# Mutating an antibody Fv against a DUF1284 domain-containing protein

The target was a DUF1284 domain-containing protein: MSRLRGHHLICLNFFKGEGYSEDFVENLRRVVSDSEIEVVFGADDVCERCPYLKDGVCSYSESAEEEVTELDQMAYRLLSTYPGQRTTWHEVKEKLPEIMRTWKEFACSECDWKTVCEEHEEWKKY

The starting Fv, numbered sequentially along each chain, was: VH: QVQLVQSGAEVKKPGASVKVSCKAFGYNFLVYAMHWVRQAPGQGLEWVGWIRPFTGRTRYAQKFQGRVTMTRDTSISTAYMELSRLRSDDTAVYYCARIPFGGRGKDSSWGQGTMVTVSS VL: DIQMTQSPSSVSASVGDRVTIACQASQYIRNRLNWYQQRPGKAPQLLIYKATNLRSGVPSRFSGSGSGTDFTLTINSLQPEDFATYYCQQSDRDSSTFGGGTKLEIK

Here is the predicted structure of the unmutated complex.
Amino acid sequence: MSRLRGHHLICLNFFKGEGYSEDFVENLRRVVSDSEIEVVFGADDVCERCPYLKDGVCSYSESAEEEVTELDQMAYRLLSTYPGQRTTWHEVKEKLPEIMRTWKEFACSECDWKTVCEEHEEWKKY
Amino acid sequence: QVQLVQSGAEVKKPGASVKVSCKAFGYNFLVYAMHWVRQAPGQGLEWVGWIRPFTGRTRYAQKFQGRVTMTRDTSISTAYMELSRLRSDDTAVYYCARIPFGGRGKDSSWGQGTMVTVSS
Amino acid sequence: DIQMTQSPSSVSASVGDRVTIACQASQYIRNRLNWYQQRPGKAPQLLIYKATNLRSGVPSRFSGSGSGTDFTLTINSLQPEDFATYYCQQSDRDSSTFGGGTKLEIK
């Protein structure tokens, strides 16, 4: 069972084997193959192998963890979930049609990974 | 289309407070920060602060710390700016605006402005 | 707060001229800089976001350059409608301070 923060619940549906490092990508493959999810707050199983994890927070930029936390909170709201709850990739995927227009505006519009995600067939559908 | 509609002009005495409203139309109010910017007559633009409507988180320019409060009501897509202990040099047009910020956005939308006049 | 130093404070130019306006941030702001045009009695209008990107509908005679702390707005072949006041604004994630403005006047 993978522990995942809010924005990972949405964004990992569009994973295409690209990421910050080979260790990060290998970890993502393990996480997305696990059908059971525990929703968590803060650094999660994806973050554990991220080269930007420093002292339990994201260091991608000076305010990165604050920005990522705001993304997580929007994801919890859109998915009607909260930290401590269990869910599945199937349940998350069922909600994508209704939430992705808002998610694209809130998160994807200036995301560094947008060019990767917008090539994904499932991302294009919304 | 995006539209920001502000409350009307205000005349205040020194020491009073003013609260300006900004109602948003034509976009998801929760998705974008709302900025407040003022311009004294014949002067440049001065950033007052922002609010992120989803969380209610704010940031204020240091000059206004302790005198400004920004809030919102998400049920009516409305942002508010309250400035207290007014002085004559707070006389300005106050704008709400959605702008490119934090790497997000490709356009700006500004309210019509609210003239706040502080005179004894 | 990040201080934005804009120069010159005013410039006098003729239709057809090329004008440059500089903006300097007191600390690193990546490419998070907006440029605005303001006519008297009107709200500002966005010209350029993220230092170099023209807002949709802005004429190609406007261009922006720079990154980090030093930024430039260039107007090629001035038109009568370009005589206005121009502002830079940093728009990183913390604050959104403005430069002091540059008034572009007809000679």

All structures and outcomes here were computed, so they are plausible predictions that no experiment has checked.

## Trial 1: VH F54A and G103S

With VH F54A and G103S, predicted binding worsened. VH F54, in CDR-H2, had rested against target Q73, M74 and R77, while VH G103, in CDR-H3, grazed target E110. The variant could not be placed reliably. Losing the aromatic ring seemed the likelier cause, though the mutations were not separated.

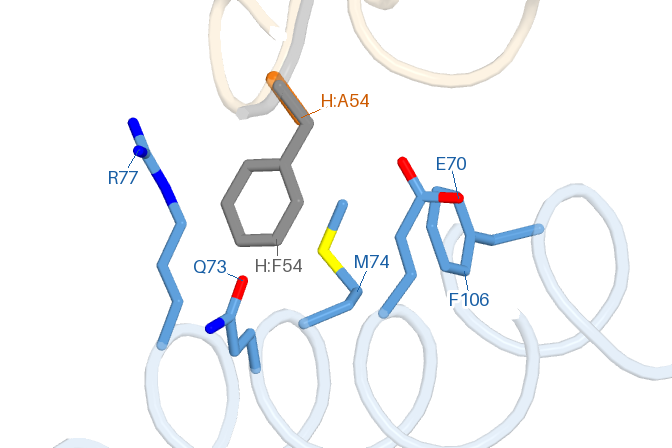
VH F54A laid onto the earlier pose, with the old side chain gray, the new one orange, and target E70, Q73, M74, R77 and F106 blue. The close-ups each come from a single predicted structure, whose polar contacts are dashed; a bond that most other predictions lack is treated as absent in the text.

## Trial 2: VH V31I and G102P

For VH V31I and G102P, the verdict was a predicted gain, and both were carried forward. In CDR-H1, isoleucine sat against target E105 and F106 as valine had. The CDR-H3 proline brushed target E110, where glycine had made no lasting contact, and VH R59 gained a salt bridge to target E66. A fuller hydrophobic contact or a stiffer loop could have helped.

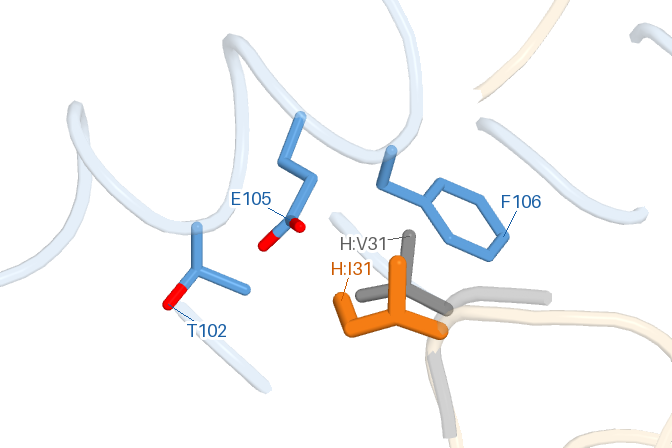
VH V31I beside target T102, E105 and F106.

## Trial 3: VH L30I and I31V

Engagement with the target likely held steady with VH L30I and I31V, and neither was kept. VH L30 had only skimmed target R77 and F106, whereas isoleucine leaned on target M74. VH V31 still covered target E105 and F106, but VH Y32 lost its hydrogen bond and packing with that glutamate. These changes may have offset each other.

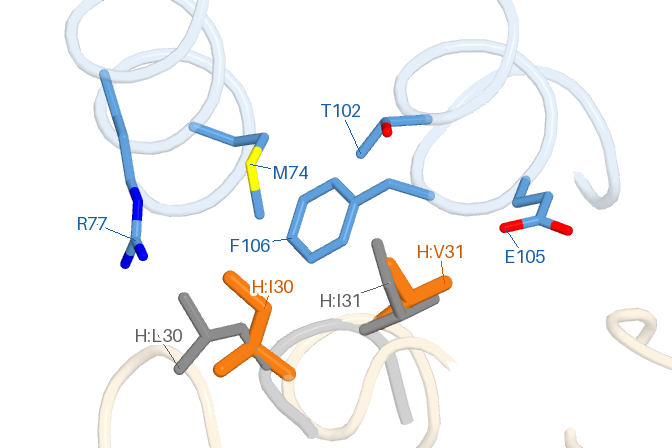
VH L30I and I31V with target M74, R77, T102, E105 and F106.

## Trial 4: VH L30T

The modelled interaction suffered with VH L30T alone. Leucine had made only glancing contact with target R77 and F106, and the variant had no dependable pose, so the contacts explained little. A polar, β-branched residue may have unsettled CDR-H1 in this background.

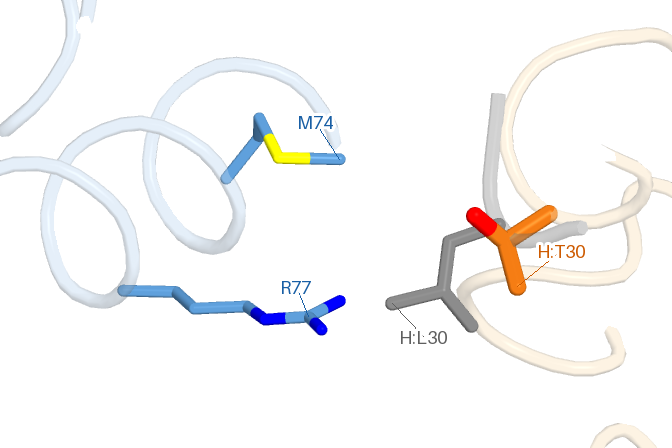
VH L30T near target M74 and R77.

## Trial 5: VH D107G

With VH D107G, computed binding improved, making this the best design so far. Neither residue at this CDR-H3 position held a target contact. Elsewhere, VL R93 came to rest on target E110, VL K50 approached the like-charged target K114, and VH R104 lost its packing and backbone hydrogen bond with target F106. That mixed exchange gave no clear explanation, but removing a negative charge may have suited the acidic target, or glycine may have let the loop resettle.

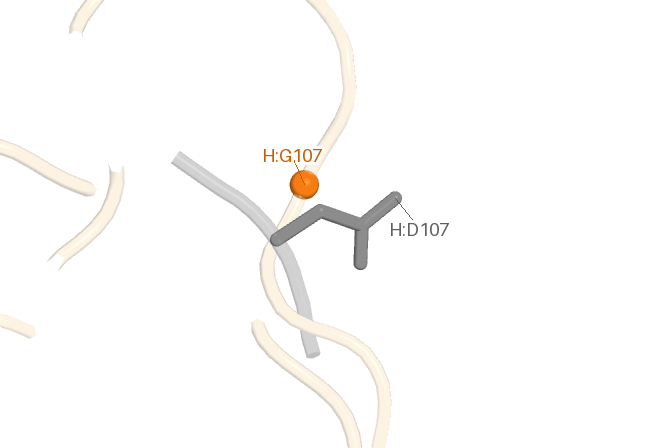
VH D107G, with no target residue near enough to draw.

## Trial 6: VH S108E and VL S95P

The verdict on VH S108E with VL S95P was a large predicted loss. Neither serine, in CDR-H3 and CDR-L3 respectively, had consistently touched the target, and the variant found no convincing pose. Any explanation had to be indirect, perhaps the added negative charge or a loop distorted by proline.

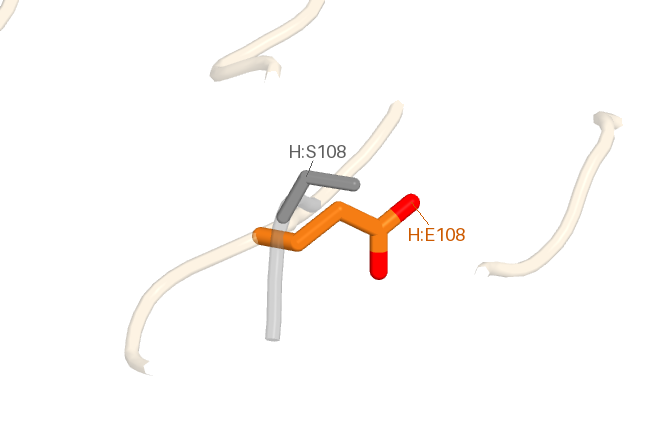
VH S108E laid onto the earlier pose, with no target residue in drawing range.

## Trial 7: VH L30T and I99G

Engagement likely intensified greatly with VH L30T and I99G, and both entered the best design so far. Threonine gave up leucine's light touch on target R77 and F106, and VH position 99 had no stable contact before or after. VH R52 and R57 gained salt bridges to target E66, with VH R57 leaving target E70. VH F54 traded target F106 for E70, and VL K50 was no longer close to target K114.

Since VH L30T had hurt on an earlier background, glycine at the base of CDR-H3 may have allowed this reseating, but it was never tested alone.

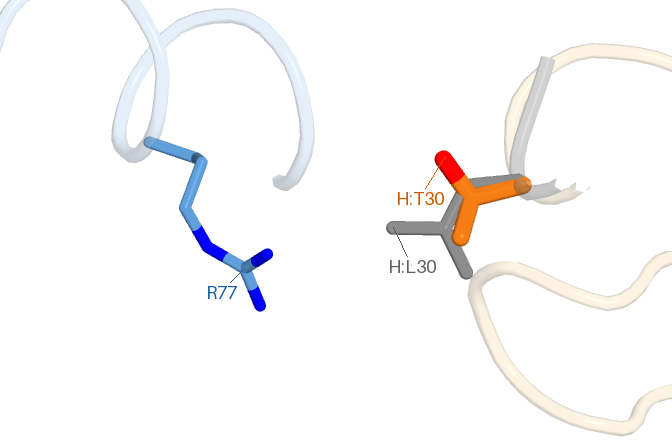
VH L30T near target R77.

## Trial 8: VH T55Y and F101L

The predicted interaction suffered badly with VH T55Y and F101L. VH T55 had packed against target E70 and hydrogen-bonded to it, while VH F101 had nestled among target E67, E70, L71 and F106. No reliable pose remained. Tyrosine may have been too bulky for the first site, or leucine too small for the second.

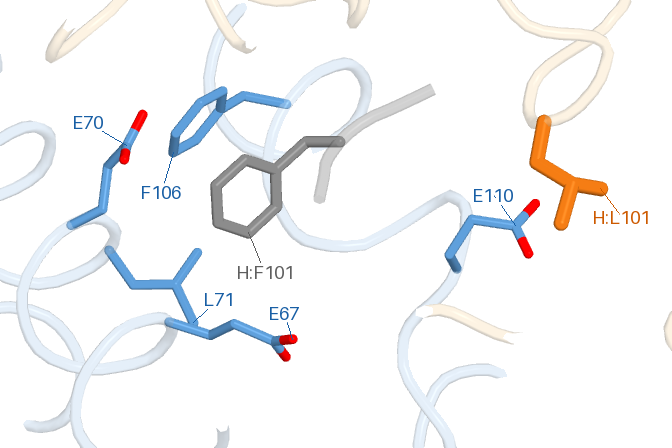
VH F101L laid onto the earlier pose, among target E67, E70, L71, F106 and E110.

## Trial 9: VH F101M and P102R

With VH F101M and P102R, modelled binding worsened. Methionine kept the ring's contacts with target E70 and F106 but lost E67 and L71. Proline had lain against target E67, whereas arginine reached target L71 and A107, hydrogen-bonding to the latter's backbone. VH R52 also switched from target E66 to E67, and VH Y32 lost its packing on target E105. The new contacts apparently could not replace those of a more rigid, aromatic loop.

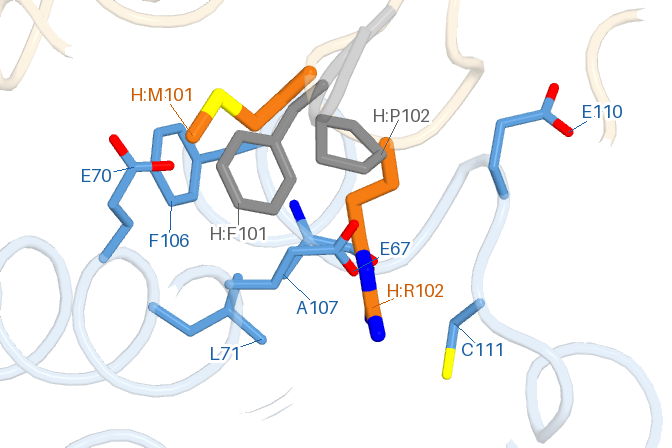
VH F101M and P102R with target residues including E67, E70, L71, F106 and A107.

## Trial 10: VL K50F and D94A

VL K50F with D94A came out as a large computed loss. In CDR-L2, phenylalanine lay against target E110, where lysine had just grazed S109 and E110. In CDR-L3, alanine removed an acid close to target E67, but also its hydrogen bond to target S63. Losing that bond, or the lysine's charge beside a glutamate, may have outweighed any relief from repulsion.

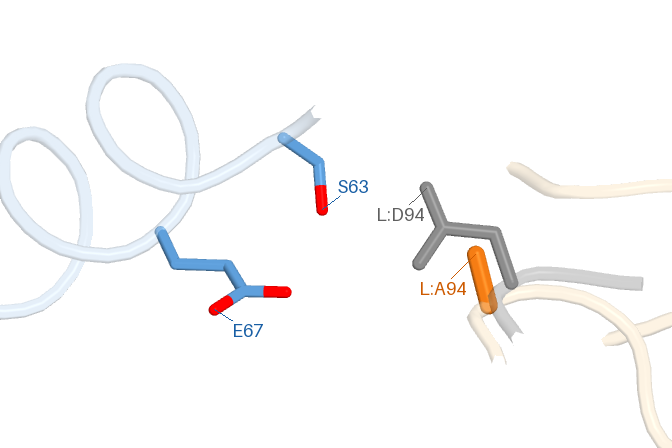
VL D94A near target S63 and E67.

## Trial 11: VH T55V and VL D94G

Engagement likely faded with VH T55V and VL D94G. Valine preserved threonine's packing on target E70 without its hydrogen bond, and glycine lost the aspartate's bond to target S63. The pose shifted, costing VH R52 its salt bridge to target E66 and VH F101 its contact with target E67, while VH R52 and F54 picked up target F106. Either lost hydrogen bond may have helped hold the Fv in register.

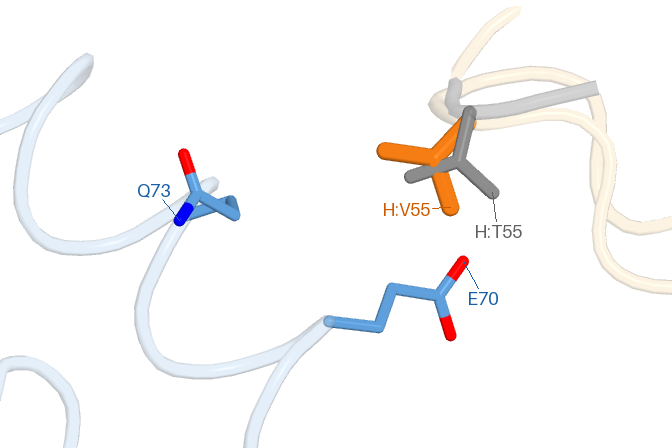
VH T55V beside target E70 and Q73.

## Trial 12: VH R52F and F54V

The computed interaction suffered severely with VH R52F and F54V. The arginine had bridged target E66 and E70, and the phenylalanine had lain along target E70, Q73, M74 and R77. The variant had no trustworthy pose, plausibly because CDR-H2 lost both charge pairing and broad packing against this helix.

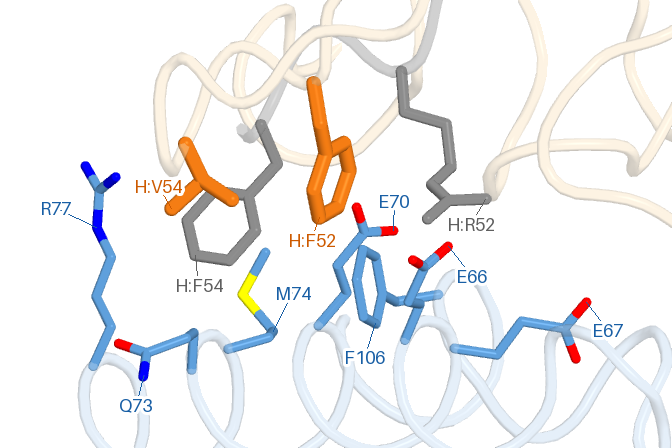
VH R52F and F54V with target residues including E66, E70, Q73, M74 and R77.

## Trial 13: VH I31T

With VH I31T, predicted binding worsened sharply. Isoleucine had covered target T102, E105 and F106; threonine kept the last two and added a hydrogen bond to the glutamate. Similarly shaped valine had been tolerated in trial 3, so polarity seemed a likelier culprit than size. Burying a hydroxyl beside target F106 may have cost more than the bond repaid.

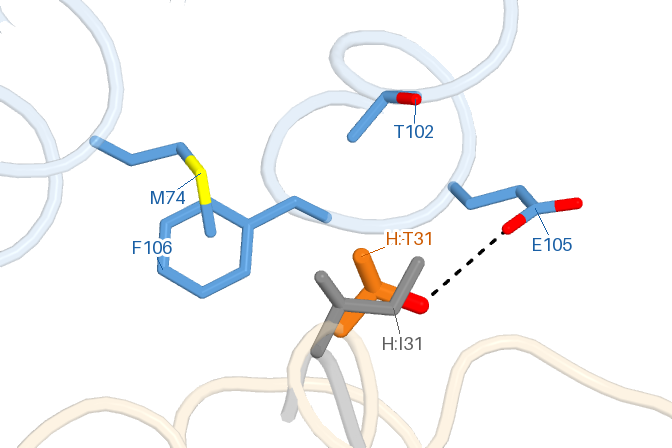
VH I31T with target M74, T102, E105 and F106.

## Trial 14: VL K50H

The verdict on VL K50H was a predicted loss. Histidine hydrogen-bonded to target E110, whereas lysine had hardly reached S109 and E110. Histidine is mostly uncharged at neutral pH, however, and lysine's longer-range attraction to this acidic surface may have been worth more.

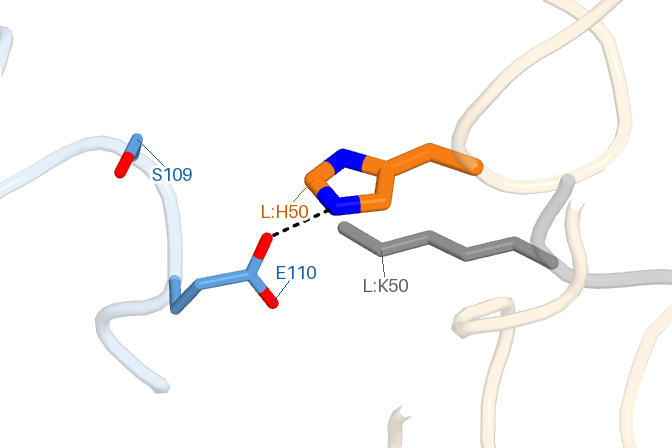
VL K50H beside target S109 and E110.

## Trial 15: VH F101V and VL D94G

Engagement likely faded steeply with VH F101V and VL D94G. Valine retained none of the ring's packing on target E67, E70, L71 and F106, and glycine dropped the hydrogen bond to target S63. VH R52 also lost target E66, although salt bridges formed elsewhere. The loss exceeded that in trial 11, which shared VL D94G, suggesting that the missing ring mattered.

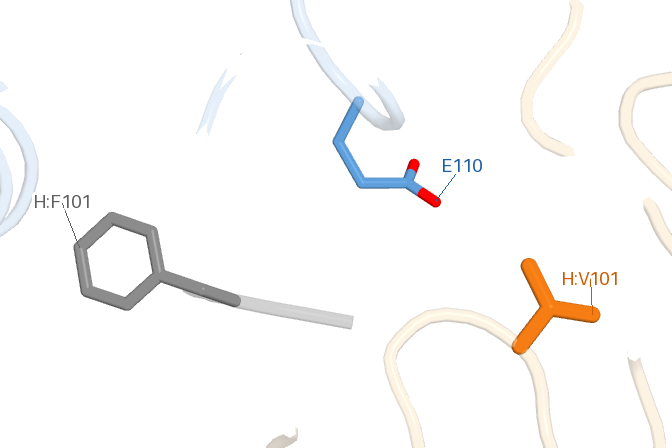
VH F101V near target E110, with the old binder laid onto the new pose.

## Trial 16: VH R52F and G99M

The modelled interaction suffered heavily with VH R52F and G99M, and no clear pose emerged. Phenylalanine could not reproduce the arginine's salt bridges to target E66 and E70. VH G99 had made no steady contact, but methionine restored bulk where trial 7 had removed it. Either mutation could have been responsible.

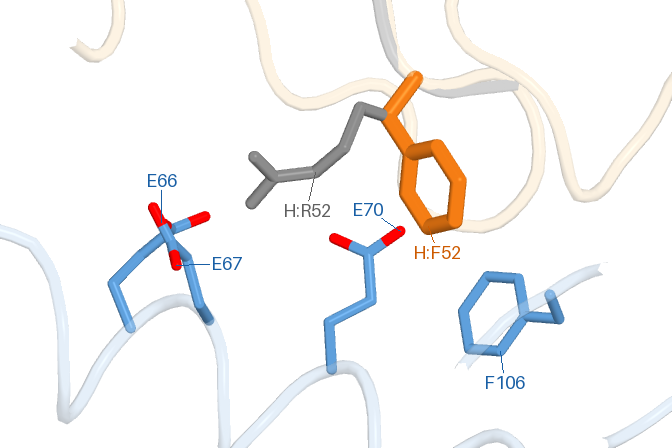
VH R52F laid onto the earlier pose, beside target E66, E67, E70 and F106.

## The best design and what the target wants

The best design came from trial 7. It carried VH L30T, V31I, I99G, G102P and D107G with VL unchanged, and was predicted to bind far better than the start.

Its sequence was: VH: QVQLVQSGAEVKKPGASVKVSCKAFGYNFTIYAMHWVRQAPGQGLEWVGWIRPFTGRTRYAQKFQGRVTMTRDTSISTAYMELSRLRSDDTAVYYCARGPFPGRGKGSSWGQGTMVTVSS VL: DIQMTQSPSSVSASVGDRVTIACQASQYIRNRLNWYQQRPGKAPQLLIYKATNLRSGVPSRFSGSGSGTDFTLTINSLQPEDFATYYCQQSDRDSSTFGGGTKLEIK

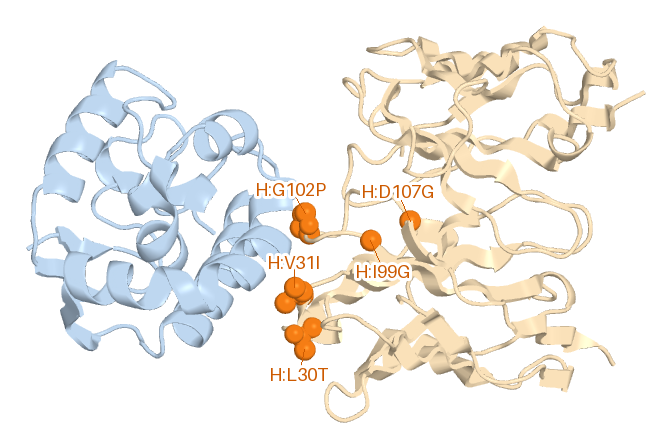
The final complex, with the target pale blue, the binder pale orange and side chains that differ from the start as orange spheres.

The predictions favored positive charges facing the target's acids: VH R52 at E66 and E70, VH R57 at E66, VH R104 at E67, and VL R30 and R32 at D112. They favored aromatic rings against its helices, with VH F54 over M74 and its neighbors and VH F101 against L71 and F106. Hydrophobic VH I31 also covered target F106, while VH Y32, VH T55 and VL D94 supplied hydrogen bonds to target E105, E70 and S63, respectively. Within CDR-H3, glycines at VH 99 and 107 and proline at VH 102 accompanied gains, though only VH D107G was isolated.

The predictions argued against a polar residue at VH 31 and against giving up the charge of VL K50. On the less direct evidence of paired mutations, they also disfavored shrinking either phenylalanine, replacing VH R52, or removing the hydrogen bonds of VH T55 and VL D94.